Engineer: The target is the antitoxin HicB from an Actinomycetes bacterium.

Target sequence: MVEVVERKTYHVDAYQDDKWWVLQVQEMPNAISQVKSLDQADEWIREAINIVSDEPEDSFDVVIIPVVGEELEAALAEAREFAAELDQFQQRMARMSRSVVHELSKLNIKGKDIAAILKVSPQRVSQLLKGNK

Starting binder: MDLFKYFKKEFAKLFSKMEKALEGLSKMEDSDSSQKEVRELRKEYRKLMKKLKKAGSIEELEEIFKEMKQLHSDVADAMSQ

A model of the two together, with the target as the first chain:
């Protein structure tokens, strides 16, 4: 079994929080820093690692890993749900419109006035009273 | 209660969620062609938002729904690339 002490590589997750990138070393969770731009991340996280571990800042390698895929996947999930939300909203609008039309009709409000209240055509009011669509 | 204004307000909230998602996507794309495609889709959503603000009837809302569903299909295709 060969035991070789090689140069360490630290993997640094960068999470965007408002206008800042929060840096956290995977192998050393208490080594944390913040930067406004990712091009500053290497310098600042090396200082944090040195403070925590006493390792010289030039004795190891750093890989900055921006965690942006989760935000993109969340945006994609939101986009995929959007069509279903539109359909559900359209169905809700039709149900509420039908319910209101029937209640106003029970109060003997004429179809023309119902149409004005709902901002629909009188033909649409007639359709809603029939219970289709 | 003004049911028509209620429907417009709720529909506008759905618009804003989609526009924010596209804005986030455009910030992450590096390709010039991908950026242009997302930017054009954002313009189309903003045009529909303006139509929504001017809408005066439930029938007009239903037309905007139809256009939104088609545009959403185009957005979903773009995000799959």
């Amino acid at each position: 079994m060969v035991e070789v002490v090689e140069r360490k590589t630290y993997h640094v997750d960068a999470y965007q929080d408002d206008k800042w990138w929060v840096l956290q070393v995977q192998e050393m969770p208490n080594a944390i820093s913040q930067v406004k731009s990712l091009d500053q991340a290497d310098e600042w996280i090396r200082e944090a690692i040195n403070i925590v571990s006493d390792e010289p800042e030039d004795s190891f390698d750093v890989v900055i890993i921006p965690v942006v895929g989760e935000e993109l996947e969340a945006a994609l999930a939101e986009a995929r749900e959007f069509a279903a939300e539109l359909d559900q909203f359209q169905q809700r609008m039709a149900r509420m419109s039908r319910s209101v039309v029937h209640e106003l009709s029970k109060l003997n409000i004429k179809g023309k006035d119902i149409a004005a209240i709902l901002k629909v055509s009188p033909q649409r009011v007639s359709q809603l009273l029939k219970g289709n669509k | 209660m003004d049911l028509f204004k209620y429907f417009k307000k709720e529909f506008a909230k759905l618009f804003s969620k989609m526009e924010k998602a596209l804005e986030g996507l455009s910030k992450m794309e590096d390709s010039d062609s991908s950026q242009k495609e997302v930017r054009e889709l954002r313009k189309e959503y903003r045009k529909l938002m303006k139509k929504l603000k001017k809408a005066g009837s439930i029938e007009e809302l239903e037309e905007i729904f139809k256009e939104m569903k088609q545009l959403h299909s185009d957005v979903a295709d773009a995000m799959s690339q």

Analyst: Every structure and binding effect here is computed, not measured.

Engineer: Round one substitutes F65S in the binder's third helix. How does it fare?

Analyst: It ranks higher and becomes the incumbent. F65 lies against the target's L86, F89, Q90 and M93, whereas serine meets only Q90 and hydrogen-bonds to it. Contacts elsewhere shift both ways. The ring may be too bulky here for the helices to settle together.

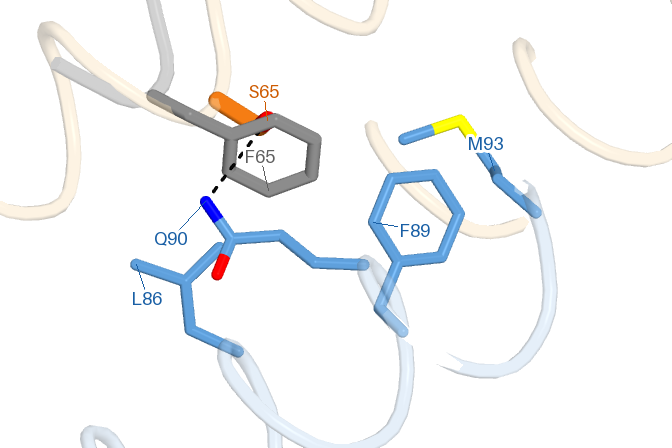
F65S near target L86, F89, Q90 and M93, with the old side chain gray, the new one orange and target residues blue. Dashes in these pictures mark polar contacts in a single prediction; only those that persist from model to model count as bonds in the text.

Engineer: What about M28L, in the first helix?

Analyst: The ranking is essentially unchanged, so M28 stays. Methionine touches the target's E71 and leucine its L72, and the model shows no clear preference between these hydrophobic side chains.

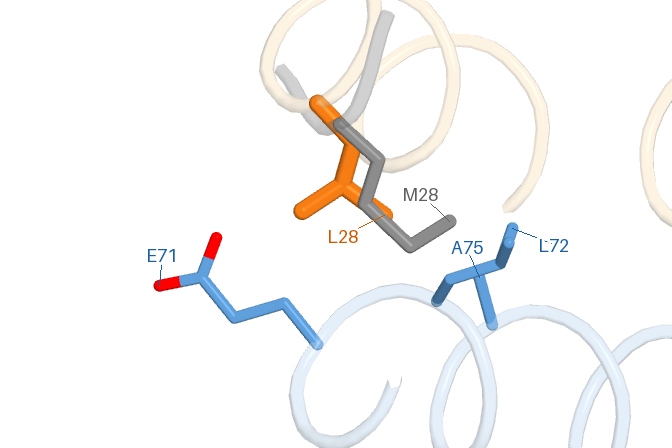
M28L near target E71, L72 and A75, with the old binder laid onto the new pose.

Engineer: And M49V+H72N?

Analyst: A predicted gain, and both carry forward. Binder position 49, in the second helix, has no steady target contact either way. In the third helix, N72 keeps histidine's hydrogen bond to the backbone of target A79 and its contact with F82, but leaves A83. A smaller polar group seems sufficient, though neither substitution can be credited alone.

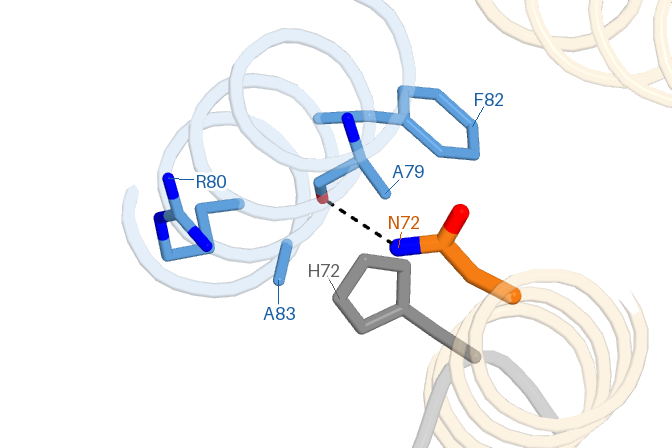
H72N near target A79, R80, F82 and A83.

Engineer: What does E59F do, near the start of the third helix?

Analyst: It ranks lower. The binder's E59 rests against target V120, S121 and R124, hydrogen-bonding to both the backbone and side chain of S121. Phenylalanine cannot make those bonds and only grazes K119 and V120, which probably explains the loss.

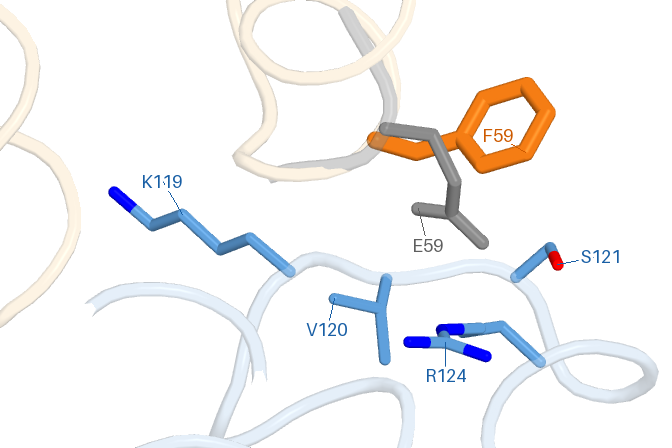
E59F near target K119, V120, S121 and R124.

Engineer: How does E59D+M79I compare?

Analyst: It ranks level with the incumbent, which stays. Aspartate keeps the hydrogen bonds to target S121, suggesting that a shorter acid can serve. Near the binder's C-terminus, I79 adds target L72 to methionine's contacts with A75 and L76, without a net predicted benefit for the pair.

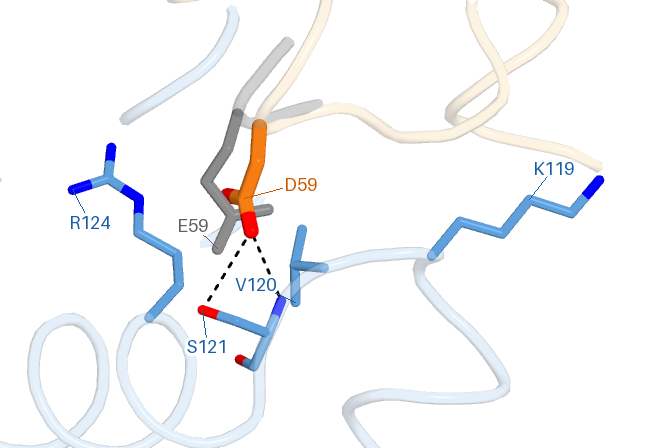
E59D near target K119, V120, S121 and R124.

Engineer: And E59I?

Analyst: A large predicted loss. Isoleucine still touches the target's V120 but makes no hydrogen bonds to S121, and binder F4 loses target K119. Hydrophobic contact appears to be a poor replacement for the acid's bonds to this loop.

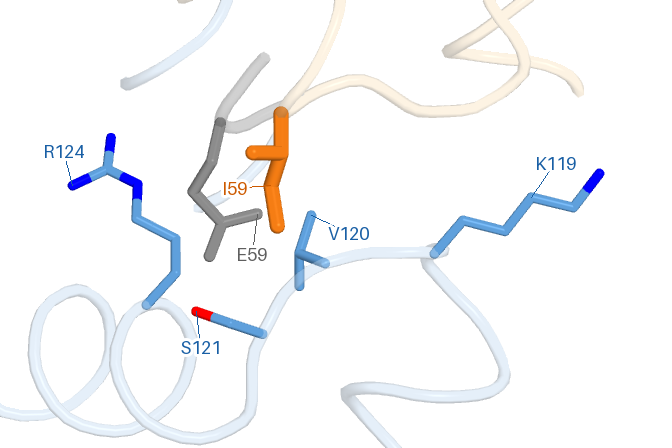
E59I near target K119, V120, S121 and R124.

Engineer: What happens with K66Y, in the third helix?

Analyst: The model calls it about even, so K66 remains. Lysine brushes the target's Q90, while tyrosine lies more fully against it. Binder L61 meanwhile loses target M93, and the rearrangement brings no clear advantage.

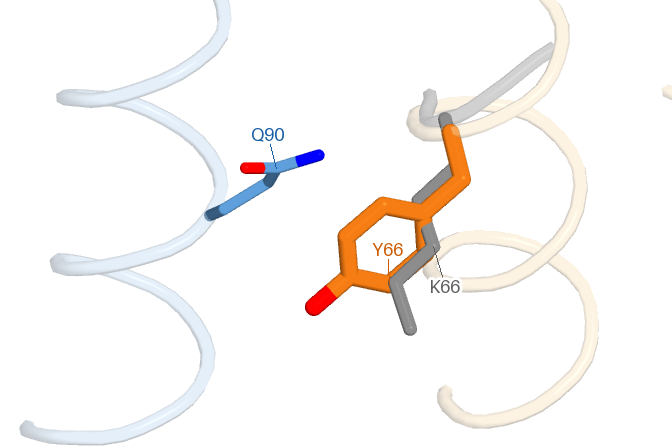
K66Y near target Q90.

Engineer: Back in the first helix, what about M18Q?

Analyst: It is far less likely to bind, by the model. Both side chains touch the target's F82, but glutamine puts a polar amide against a ring that probably prefers methionine's nonpolar surface. Other contacts shift too, with binder K17 leaving F82. The contacts alone don't account for so large a drop.

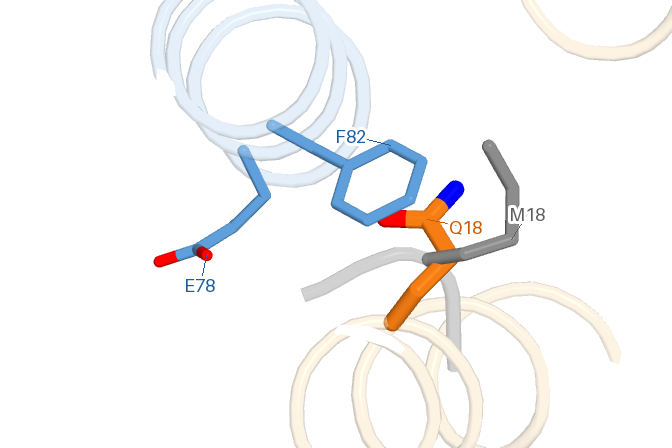
M18Q near target E78 and F82, with the old binder laid onto the new pose.

Engineer: How does M68L fare, in the third helix?

Analyst: It ranks about the same and is not kept. Leucine covers the target's F82 and L86 just as methionine does, so either seems to suit this hydrophobic patch.

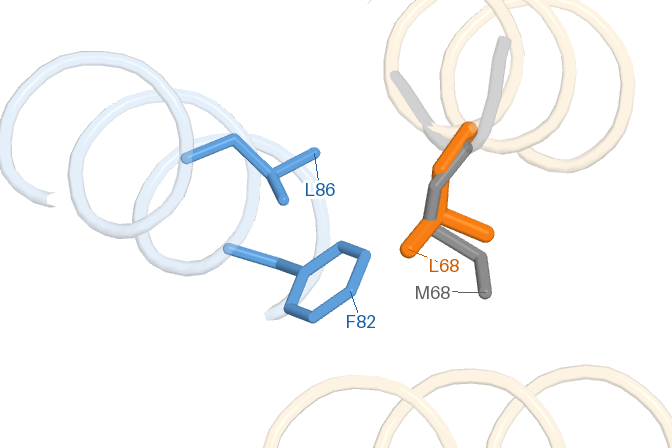
M68L near target F82 and L86.

Engineer: And L14Q, in the first helix?

Analyst: It is computed to be neutral, and L14 stays. Leucine rests on the target's F89, while glutamine only skims F82, E85, L86 and F89. Apparently this position can tolerate a polar side chain.

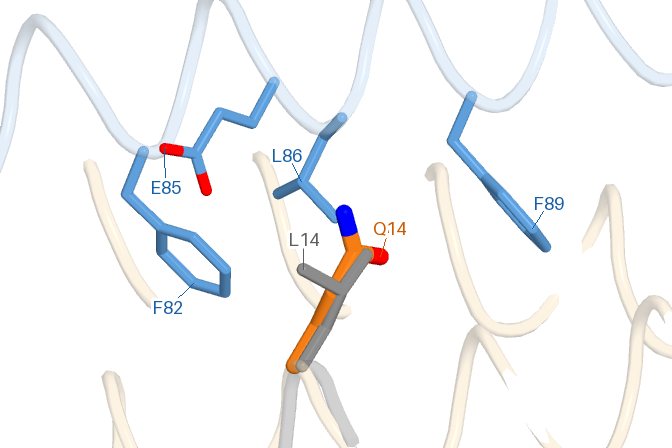
L14Q near target F82, E85, L86 and F89.

Engineer: What does E59Y give?

Analyst: It is computed to be unfavorable. Tyrosine makes only glancing contact with target K119 and V120. Despite its hydroxyl, it does not replace glutamate's hydrogen bonds to S121, the likely cause of the loss.

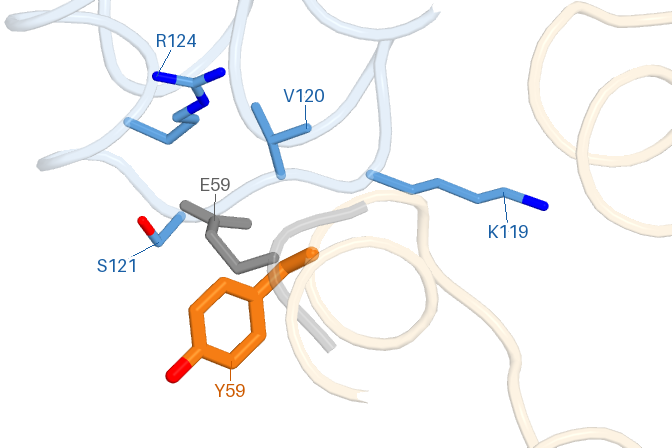
E59Y near target K119, V120, S121 and R124.

Engineer: What about M28R+M79Q?

Analyst: There is no clear predicted change, so the incumbent holds. Binder M28 touches target L72, whereas arginine finds no steady partner. Binder M79 lies against A75 and L76, whereas glutamine just brushes L72 and A75. These hydrophobic contacts seem dispensable, though a new hydrogen bond from binder Y6 to target R92 may compensate.

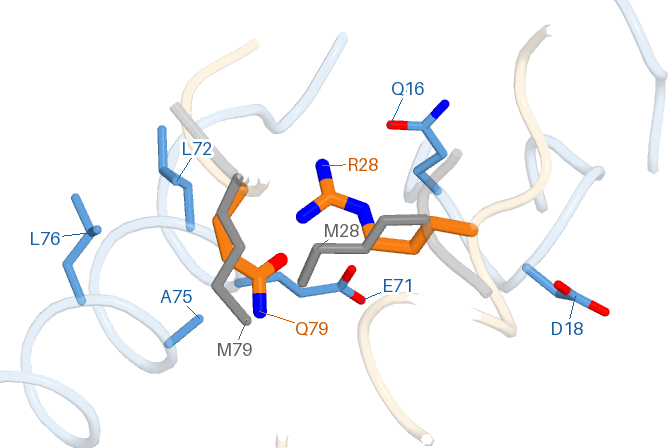
M28R+M79Q near target D18, E71, L72, A75 and L76.

Engineer: And S57A, in the loop before the third helix?

Analyst: It ranks far lower. Serine has only a faint contact with the target's K119, yet with alanine the model cannot place the binder reliably. That contact hardly explains the result. Serine often caps the start of a helix, so it may hold binder I58 and E59 in position against the target's loop.

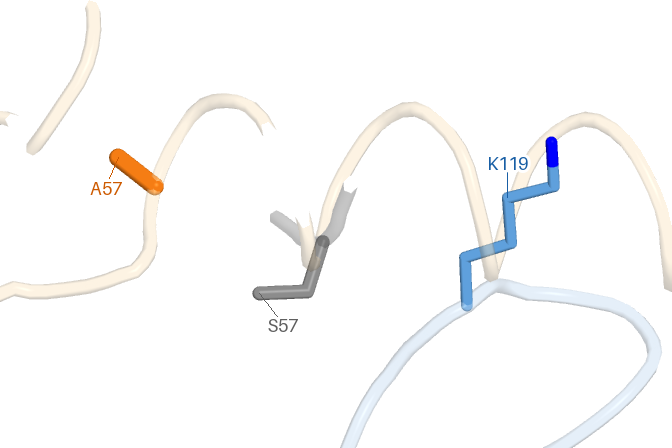
S57A near target K119, with the variant laid onto the earlier design's pose.

Engineer: How does L14V do?

Analyst: A predicted loss. Valine touches the target's F82 instead of F89, and binder F7 loses target R92. Since glutamine is tolerated here, hydrophobicity is unlikely to be the issue. Valine's shorter reach or its branching next to the backbone may be.

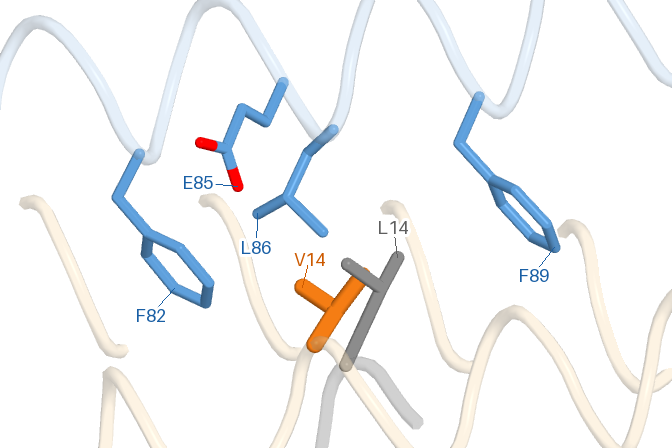
L14V near target F82, E85, L86 and F89.

Engineer: What about E59D on its own?

Analyst: It ranks alongside the incumbent, and E59 stays. Aspartate keeps the hydrogen bond to the backbone of target S121, though here it loses the side-chain bond and the contacts with V120 and R124. The backbone bond is common to every tolerated variant, so it may matter most.

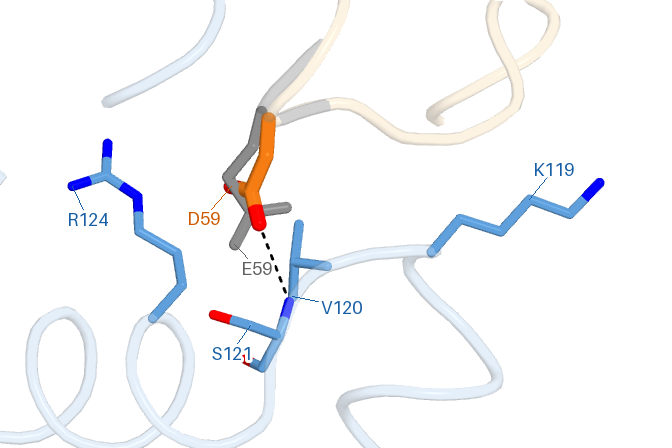
E59D near target K119, V120, S121 and R124.

Engineer: And S65V+S73A, both in the third helix?

Analyst: The pair is computed to be favorable and becomes the incumbent. Where S65 touches only the target's Q90, valine also reaches L86 and F89, plausibly restoring hydrophobic contact without phenylalanine's bulk. Binder position 73 has no steady target contact either way, but alanine may stabilize the helix. Their contributions cannot be separated.

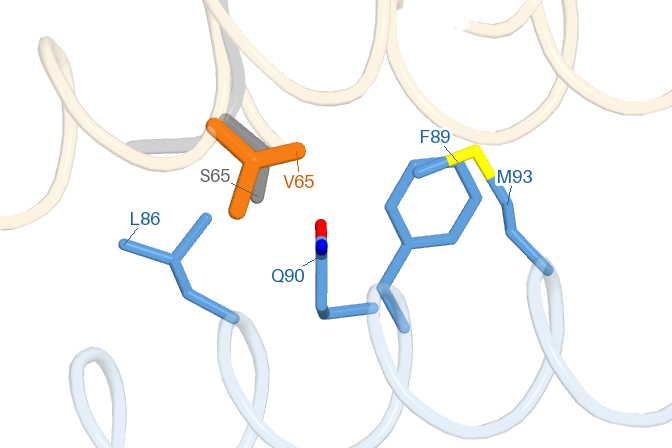
S65V near target L86, F89, Q90 and M93.

Engineer: What does K17R do, in the first helix?

Analyst: The ranking hardly moves, so K17 remains. Lysine touches the target's F82 and forms a salt bridge with E85. Arginine keeps both and adds bridges to E78 and E81, but exposed charge pairs may earn little because water competes for them.

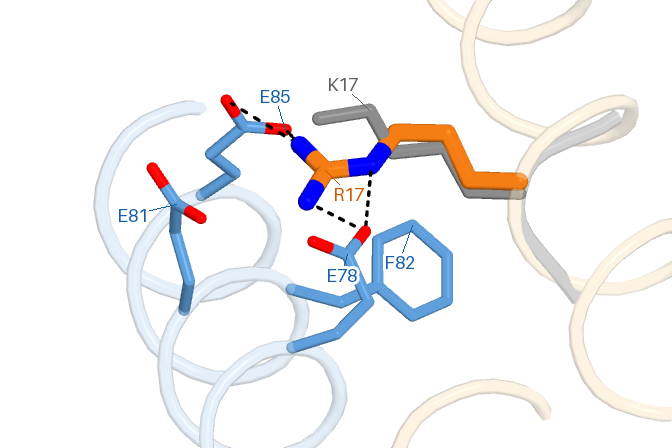
K17R near target E78, E81, F82 and E85.

Engineer: And D30K+K69A?

Analyst: It is about as likely to bind, by the model, and neither substitution is kept. The binder's loop residue D30 grazes target D18, while lysine there has no steady contact. In the third helix, A69 gives up lysine's salt bridge to target D87 and most of its contact with L86. That bridge appears nonessential, at least in this pair.

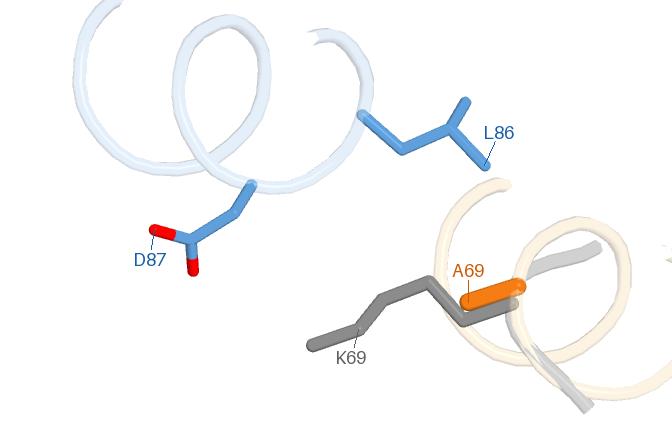
K69A near target L86 and D87.

Engineer: Which design is best overall?

Analyst: The incumbent from round sixteen, carrying M49V+F65V+H72N+S73A relative to the start. It ranks far higher than the starting binder, and its interface is predicted with confidence.

Final binder: MDLFKYFKKEFAKLFSKMEKALEGLSKMEDSDSSQKEVRELRKEYRKLVKKLKKAGSIEELEEIVKEMKQLNADVADAMSQ

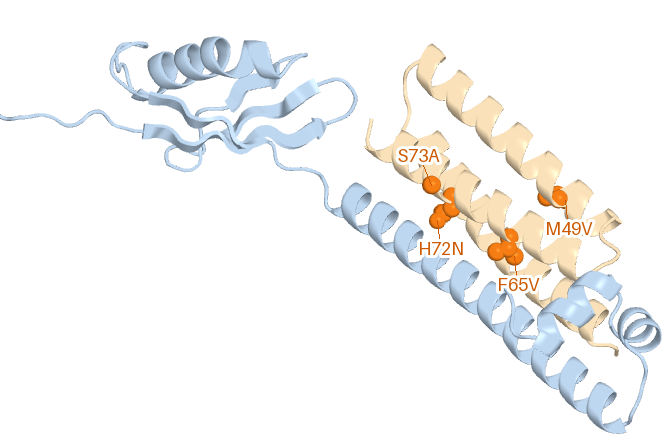
The final complex, with the target pale blue, the binder pale orange and side chains that differ from the start as orange spheres.

Engineer: So what does this target want from a binder?

Analyst: The predictions favor hydrophobic cover along the target helix bearing F82, L86, F89, M93 and M96. Binder L3, Y6, F7, F11, L14, M18, L61, V65 and M68 supply it. They favor methionine over glutamine at binder position 18, and something smaller than phenylalanine at 65, with valine in the best design. Position 68 accepts methionine or leucine, and 14 accepts leucine or glutamine. Binder N72 adds a hydrogen bond to the backbone of target A79.

At the target's K119 to S121 loop, the predictions favor polar anchoring. Binder I58 bonds backbone to backbone with K119, an acid at binder position 59 bonds to S121, and binder E62 pairs with nearby R124. Serine is favored at binder position 57, perhaps to support that arrangement.

The model's clearest things to avoid are aromatic or aliphatic replacements at binder position 59, alanine at 57, glutamine at 18 and valine at 14. Extra salt bridges from 17 and extra contact from 66 or 79 bring no clear predicted gain.